# Shaping a Minibinder for TsaE

Target sequence, from Pseudomonadota TsaE, a tRNA threonylcarbamoyladenosine biosynthesis protein: MHQRRQMEYRIHLSDEAQMCALGEAFALELEPGAVVLLKGDLGSGKTTFAGSVIRGLGCASPVVSPTYTLVEEYITITHLVCHFDLYRLNDPNELEGLGIRDRCDGKRVLLIEWPENGAGALPQAHWEVQIDYADLGRTVCIQGGRPAKAIEAFIAS

Starting minibinder, 64 residues: ESRRLRARKKILEILLRLAAEDPDSESVRARARAYVEVVRSHPEAQEDEELREKVRQLEEWLAQ

Here is the predicted structure of the unmutated complex.
């Protein structure tokens, strides 16, 4: 029996338009209740990617960064979405004050930036997205527990 | 603005490809249906002829 790891997709992106398209393609894979961890250094593109996911799900209102508020909620055409940015989180215990357990209800999609700052207190992730700087743009690594046909099609295109 | 238009065209191309690869997939149909509604909710969809044609192709497939 072959040793099977989580499915992993590594995508090189040359500009912000491709980041937006990848975020919208990734949105096609999200089921209700999906938990997505967004990792990467400051300025790498996590918020741009998250915004593209939210817009790809059909958000009518402006997408705003939750860096200051720590959480923003959206009603989209297809999903309820909570976008967390834990950059300013001082202690993982503060997650209870943000109502993360109440929002982890099997219906809401959770997009969590800077998940390292909440380590030990976060729900189990379905997807992990790592965004790294590269010489000519960005490299995005997407990991999940099953094939992502929309991501495969994005890569092939 | 222009970025979003390019992204939407690419997503519609992806959906048309998935539809061709698995014409009977209820999962692909659900995703396609939802995304057509996303595109229709934006005014720029009526301004770009390529986008409108891709939406039309996908809607035709969905009606089957």
């Amino acid at each position: 029996m072959h040793q099977r790891r989580q499915m992993e997709y590594r995508i090189h992106l040359s500009d912000e338009a491709q980041m937006c398209a990848l975020g919208e393609a990734f949105a096609l894979e999200l089921e209700p209740g999906a938990v997505v961890l967004l990792k990467g250094d400051l300025g790498s593109g996590k918020t741009t990617f998250a915004g593209s996911v939210i817009r790809g799900l059909g958000c009518a209102s402006p997408v705003v960064s939750p860096t200051y508020t720590l959480v923003e909620e959206y009603i989209t055409i297809t999903h309820l979405v909570c976008h967390f940015d834990l950059y300013r989180l001082n202690d993982p215990n503060e997650l209870e004050g943000l109502g993360i357990r109440d929002r982890c209800d099997g219906k809401r999609v959770l997009l969590i930036e800077w998940p390292e700052n909440g380590a030990g207190a976060l729900p189990q992730a379905h997807w992990e997205v790592q965004i790294d700087y590269a010489d000519l743009g960005r490299t995005v690594c997407i990991q999940g527990g099953r094939p992502a046909k929309a991501i495969e099609a994005f890569i092939a295109s | 603005e222009s970025r979003r238009l390019r992204a939407r065209k690419k997503i519609l191309e992806i959906l048309l490809r998935l539809a061709a690869e698995d014409p009977d997939s209820e999962s692909v149909r659900a995703r396609a249906r939802a995304y057509v509604e996303v595109v229709r909710s934006h005014p720029e969809a009526q301004e770009d002829e390529e986008l409108r044609e891709k939406v039309r192709q996908l809607e035709e497939w969905l009606a089957q």

Let's begin with the site. The binder's first helix lay across two helical stretches of the target, one running from E16 to L28, the other including K149, A150, A153 and F154. Its second helix reached target L28 and the loop residues G58 and I77.

None of these binders was made or tested, so every structure and binding effect is a prediction. Each design was built on, and compared with, the best so far, called the parent. Swaps always refer to binder residues.

## 1. R4F and V38I

Together, R4F and V38I were predicted to diminish binding. Phenylalanine removed a like-charge pairing with target R55, while isoleucine kept target G58 and added I77. Both changes looked helpful, so the contacts did not explain the loss.

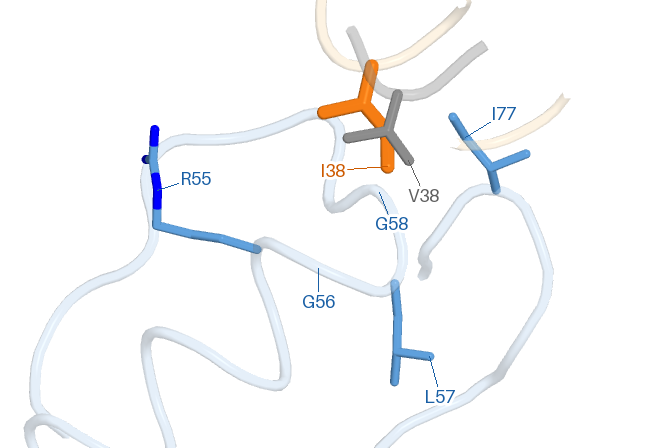
V38I near target G58 and I77, with the old side chain gray, the new one orange and target residues blue. Only one of the repeated predictions is pictured each time, with dashes for its possible hydrogen bonds; the discussion ignores those that don't recur across predictions.

## 2. R6Q, R8I and I14T

With R6Q, R8I and I14T, predicted affinity was far lower, and no reliable bound arrangement emerged. Both arginines had only grazed the target, whereas binder I14 had rested against target A150, A153 and F154. A hydroxyl on that nonpolar patch was a plausible cause, though the swap was not isolated.

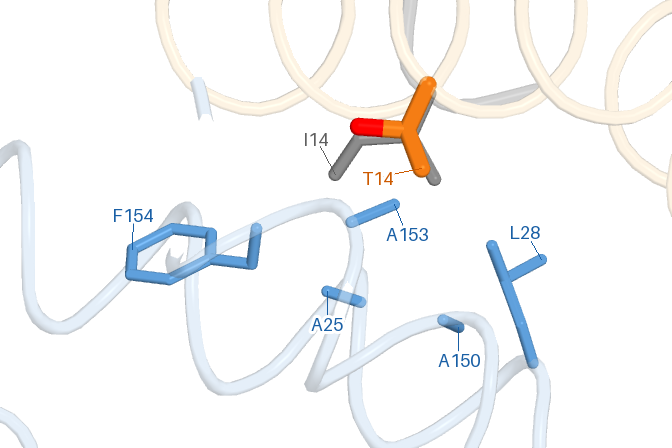
I14T, laid onto the parent's pose, near target A150, A153 and F154.

## 3. R6T, K10E and S41P

The design carrying R6T, K10E and S41P was expected to be a much weaker binder. Its position on the target became uncertain. Binder K10 had touched target F154 and hydrogen-bonded to S157, so reversing its charge may have hurt. Proline could also have disturbed the second helix.

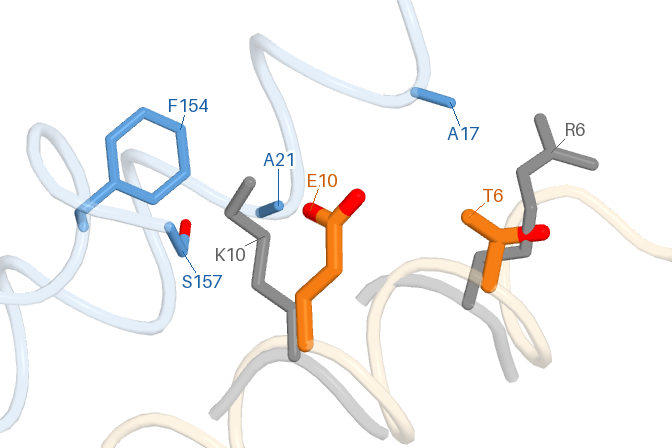
K10E and R6T beside target A17, A21, F154 and S157.

## 4. R6A, R8W and E37Q

After R6A, R8W and E37Q, the modelled interface deteriorated. Alanine lost a faint contact with target A17, tryptophan only brushed E24, as arginine had, and glutamine stayed against I77. Such small differences offered no clear explanation.

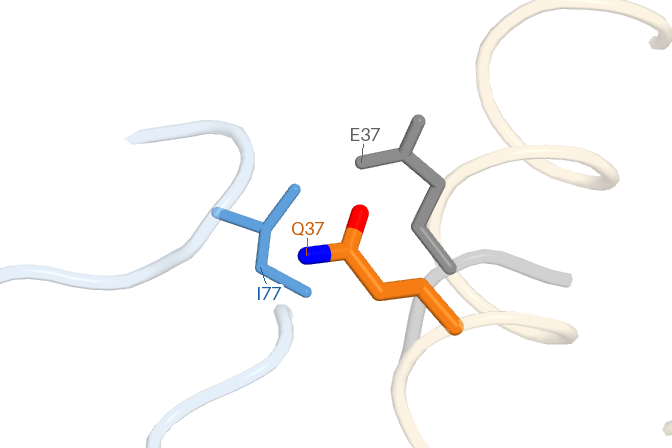
E37Q next to target I77.

## 5. A7V and K10Y

Pairing A7V with K10Y lowered predicted affinity. Valine added target E24 to its neighbors C20 and A21. Tyrosine reached target A21 and traded the hydrogen bond to S157 for one to the F154 backbone. Perhaps the extra bulk fitted poorly despite touching more residues.

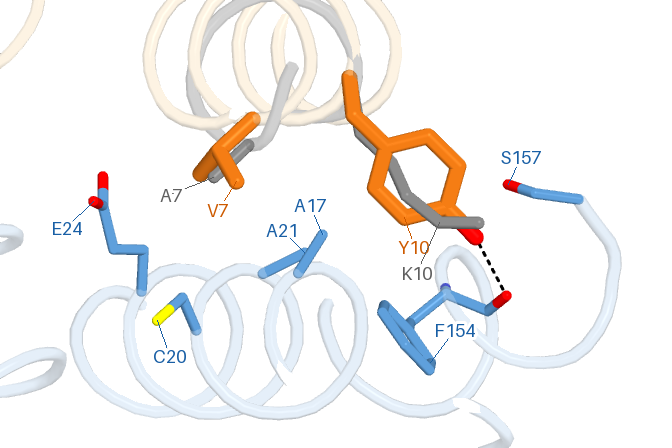
A7V and K10Y among target C20, A21, E24, F154 and S157.

## 6. R8Y, L18K and R31E

R8Y, L18K and R31E were predicted to diminish binding sharply, leaving no trustworthy pose. Binder R31 had formed a salt bridge with target E29 and a hydrogen bond to the L28 backbone, while binder L18 had leaned on target K149. Both replacements could have brought like charges together.

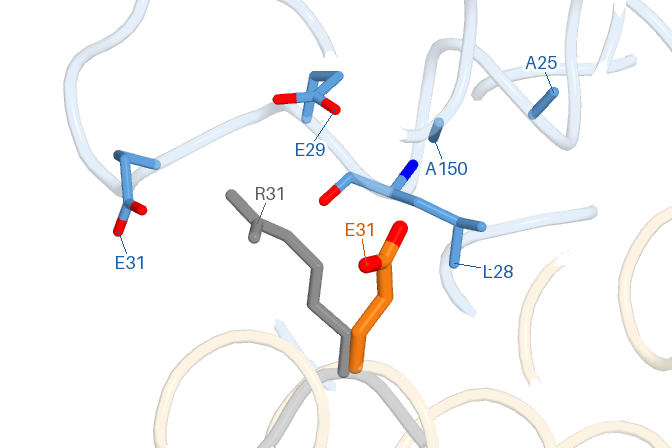
R31E, superimposed on the parent's pose, near target L28, E29 and E31.

## 7. R6Q and I11V

R6Q and I11V were predicted to boost binding. Glutamine gave up a marginal contact with target A17. Valine kept target E24 and L28 but let go of A25, and binder K10 gained target A21. A smaller side chain may have let the first helix settle better, though neither swap could be credited alone. This design became the parent.

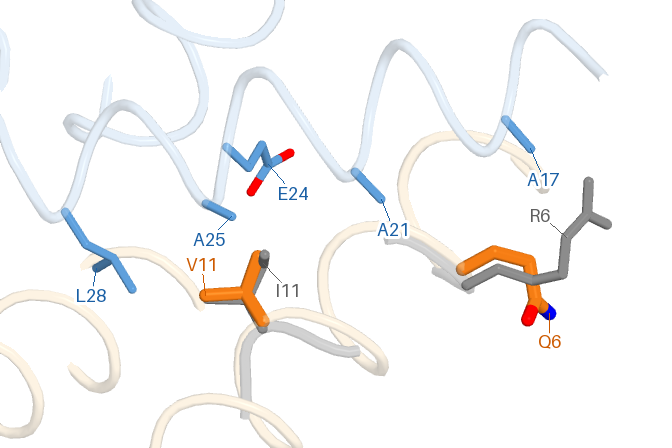
I11V and R6Q with target A17, E24, A25 and L28.

## 8. K10F, R33E and Q57R

With K10F, R33E and Q57R, the modelled interface deteriorated badly. Phenylalanine still touched target F154 and S157, but lost A21 and the hydrogen bond to S157. Binder positions 33 and 57 made no lasting target contact before or after. That cast suspicion on K10F, although the other swaps could have affected the binder's fold.

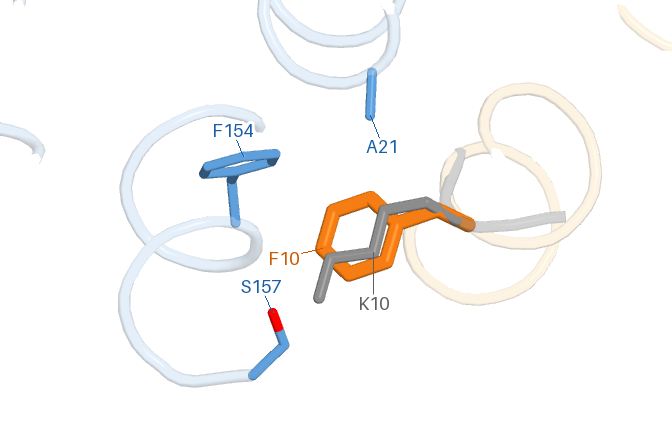
K10F beside target A21, F154 and S157.

## 9. V11R, R17Q and L18V

For V11R, R17Q and L18V, predicted affinity was much lower, and the binder could not be placed reliably. Binder V11 had sat against target E24 and L28, where a long, charged arginine probably lacked room. The other swaps may have loosened contacts with target A153 and K149.

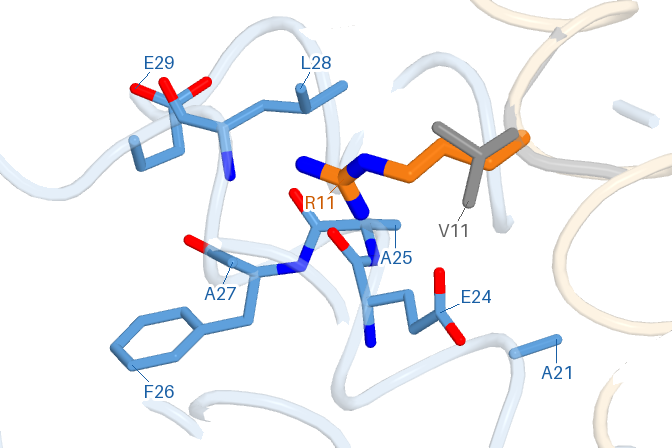
V11R, laid onto the parent's pose, near target E24, A25 and L28.

## 10. R4V, I14V and A34Q

The design with R4V, I14V and A34Q was expected to be a stronger binder. R4V removed a positive charge beside target R55. I14V preserved the nonpolar contacts with target A150, A153 and F154, and A34Q turned a glancing touch on target T78 into packing. Elsewhere, binder R8 gained a salt bridge with target E24, K10 a hydrogen bond to target S157's backbone, and R17 contact with target A156.

Less repulsion and a closer fit may both have contributed. All three swaps were carried forward in the new parent.

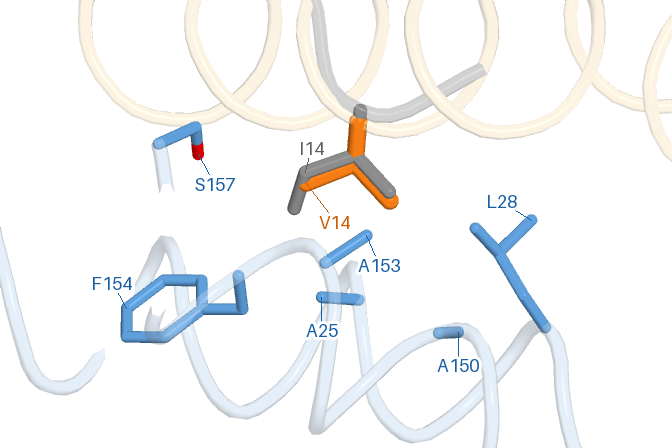
I14V facing target A150, A153 and F154.

## 11. R3P, E13Q and V38I

R3P, E13Q and V38I left predicted affinity about the same, and the parent stayed. Proline lost the salt bridge to target E16, glutamine eased away from S157, and isoleucine exchanged G56 for L57. Either the salt bridge mattered little or another change offset its loss.

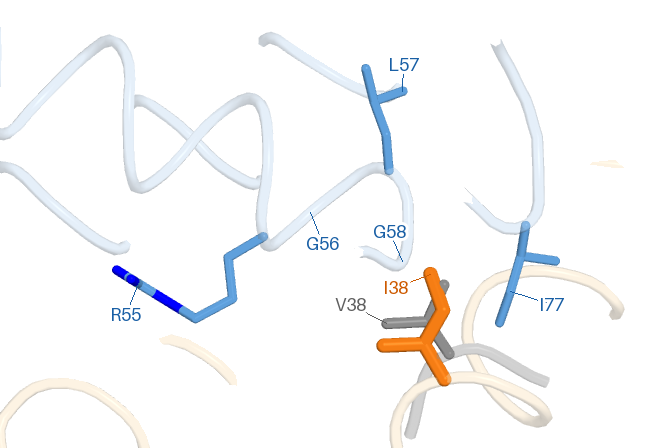
V38I near target G56, L57 and G58.

## 12. R3P, V4F and K10T

Combining R3P, V4F and K10T was predicted to diminish binding. The bridge to target E16 disappeared again, while phenylalanine settled against target C20 and R55. Threonine kept target A21 and F154 but lost lysine's hydrogen bonding to S157, plausibly because it was too short to reach.

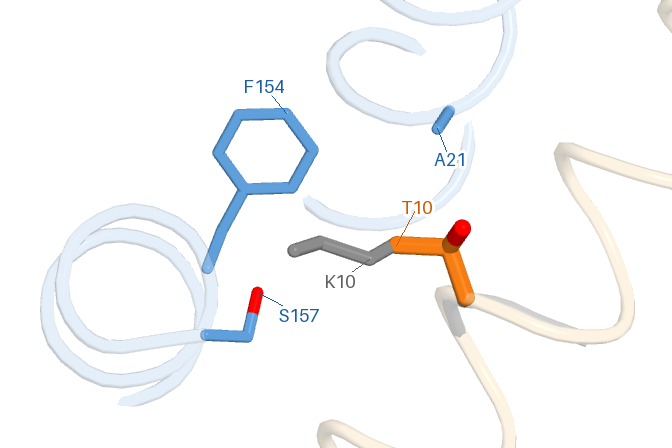
K10T with target A21, F154 and S157.

## 13. V4F and V38I

With V4F and V38I, the modelled interface was about as good as the parent's, and neither swap was kept. Phenylalanine lay against target C20 and R55, and isoleucine reached L57 and I77 while leaving G56. However, binder R8 lost its bridge to target E24, and V11 lost target A25, a contact the parent had regained. Gains and losses may have cancelled.

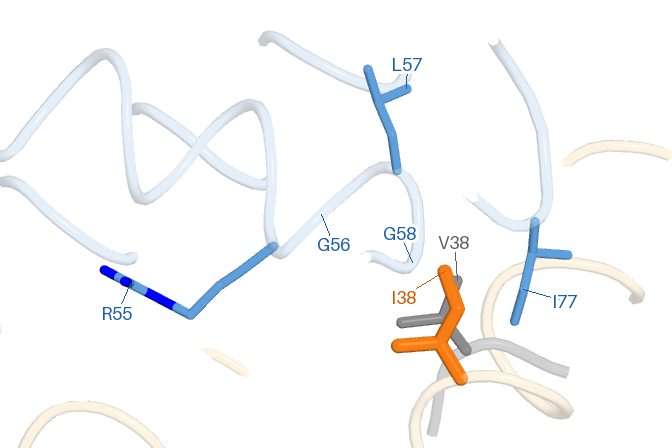
V38I beside target L57, G58 and I77.

## 14. R3P, V4F and V38I

R3P, V4F and V38I made little difference to predicted affinity, so the parent remained. New packing against target C20, R55 and L57 accompanied the loss of the A25 contact and the bridges to E16 and E24. Now recall design 12, which shared R3P and V4F but fared worse. The comparison pointed toward K10T as the liability there, although V38I also differed.

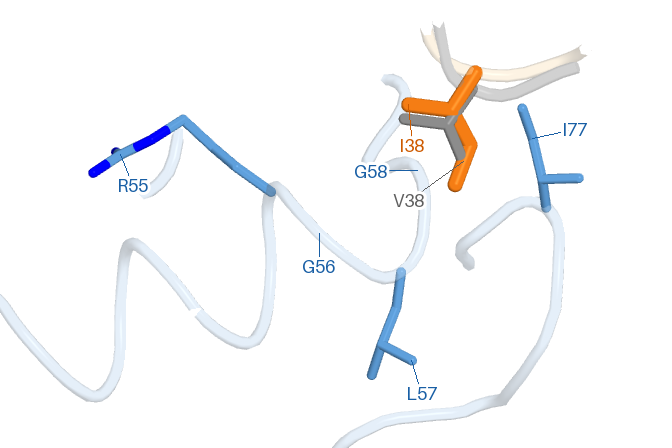
V38I alongside target R55, G56, L57 and G58.

## 15. R3D, Q34R and V38T

R3D, Q34R and V38T were expected to give a weaker binder. Aspartate replaced the salt bridge to target E16 with a like-charge pairing. Arginine maintained contact with target T78, while threonine kept G58 but lost G56. Repulsion, poorer loop packing or both could have been responsible.

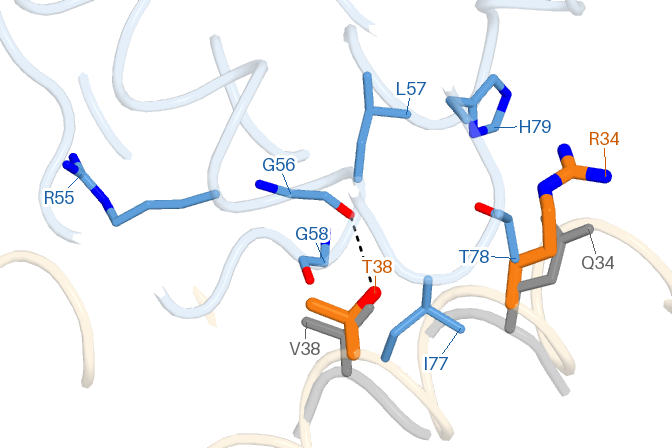
V38T and Q34R near target G56, G58 and T78.

## 16. V38I and H42D

After V38I and H42D, predicted affinity was essentially unchanged. Isoleucine again traded target G56 for L57 and I77. Aspartate, in a binder loop, lost histidine's faint contact with target C59. The added reach brought no evident benefit, and the parent was retained.

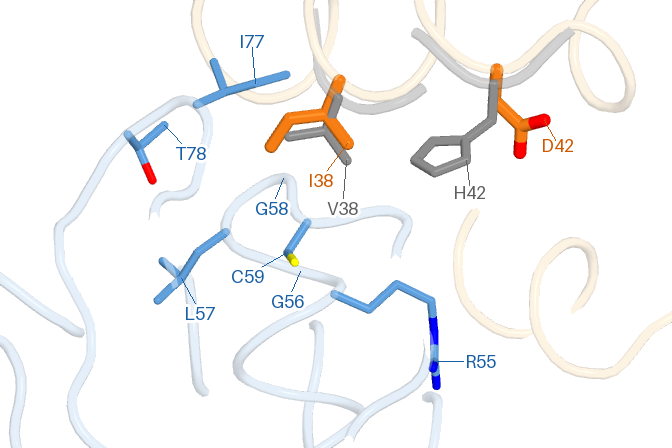
V38I and H42D near target L57, G58, C59 and I77.

## The resulting binder

Design 10 was the best overall, carrying R4V, R6Q, I11V, I14V and A34Q. Its predicted affinity was far higher than the starting binder's, and its interface was modelled with confidence.

Final sequence: ESRVLQARKKVLEVLLRLAAEDPDSESVRARARQYVEVVRSHPEAQEDEELREKVRQLEEWLAQ

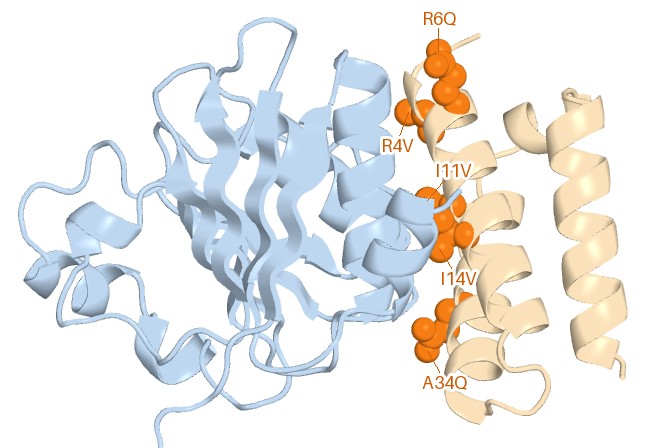
The whole final complex, with the target pale blue, the binder pale orange and side chains that differ from the start as orange spheres.

So what did this target want? The predictions favored compact, nonpolar side chains along the binder's first helix: A7 against target C20 and A21, V11 against target A25 and L28, and V14 against target A150, A153 and F154. Binder L15 and L18 extended that face.

Around it, they favored lysine at position 10, hydrogen-bonded to target S157. Every design that replaced it fared worse, though always alongside other swaps. Binder R3 and R8 paired with target E16 and E24, but comparable designs managed without those bridges. The best design also had a neutral residue at position 4, near target R55. On its second helix, R31 and Y35 hydrogen-bonded to the target's L28 backbone and E24, while Q34 and E37 met target T78 and I77. Valine sufficed at position 38, where isoleucine showed no advantage.

Finally, with the caution that swaps always came in groups, the predictions argued against polar or charged residues at binder positions 11 and 14, lysine at 18, acids at 3 and 31, and proline at 41.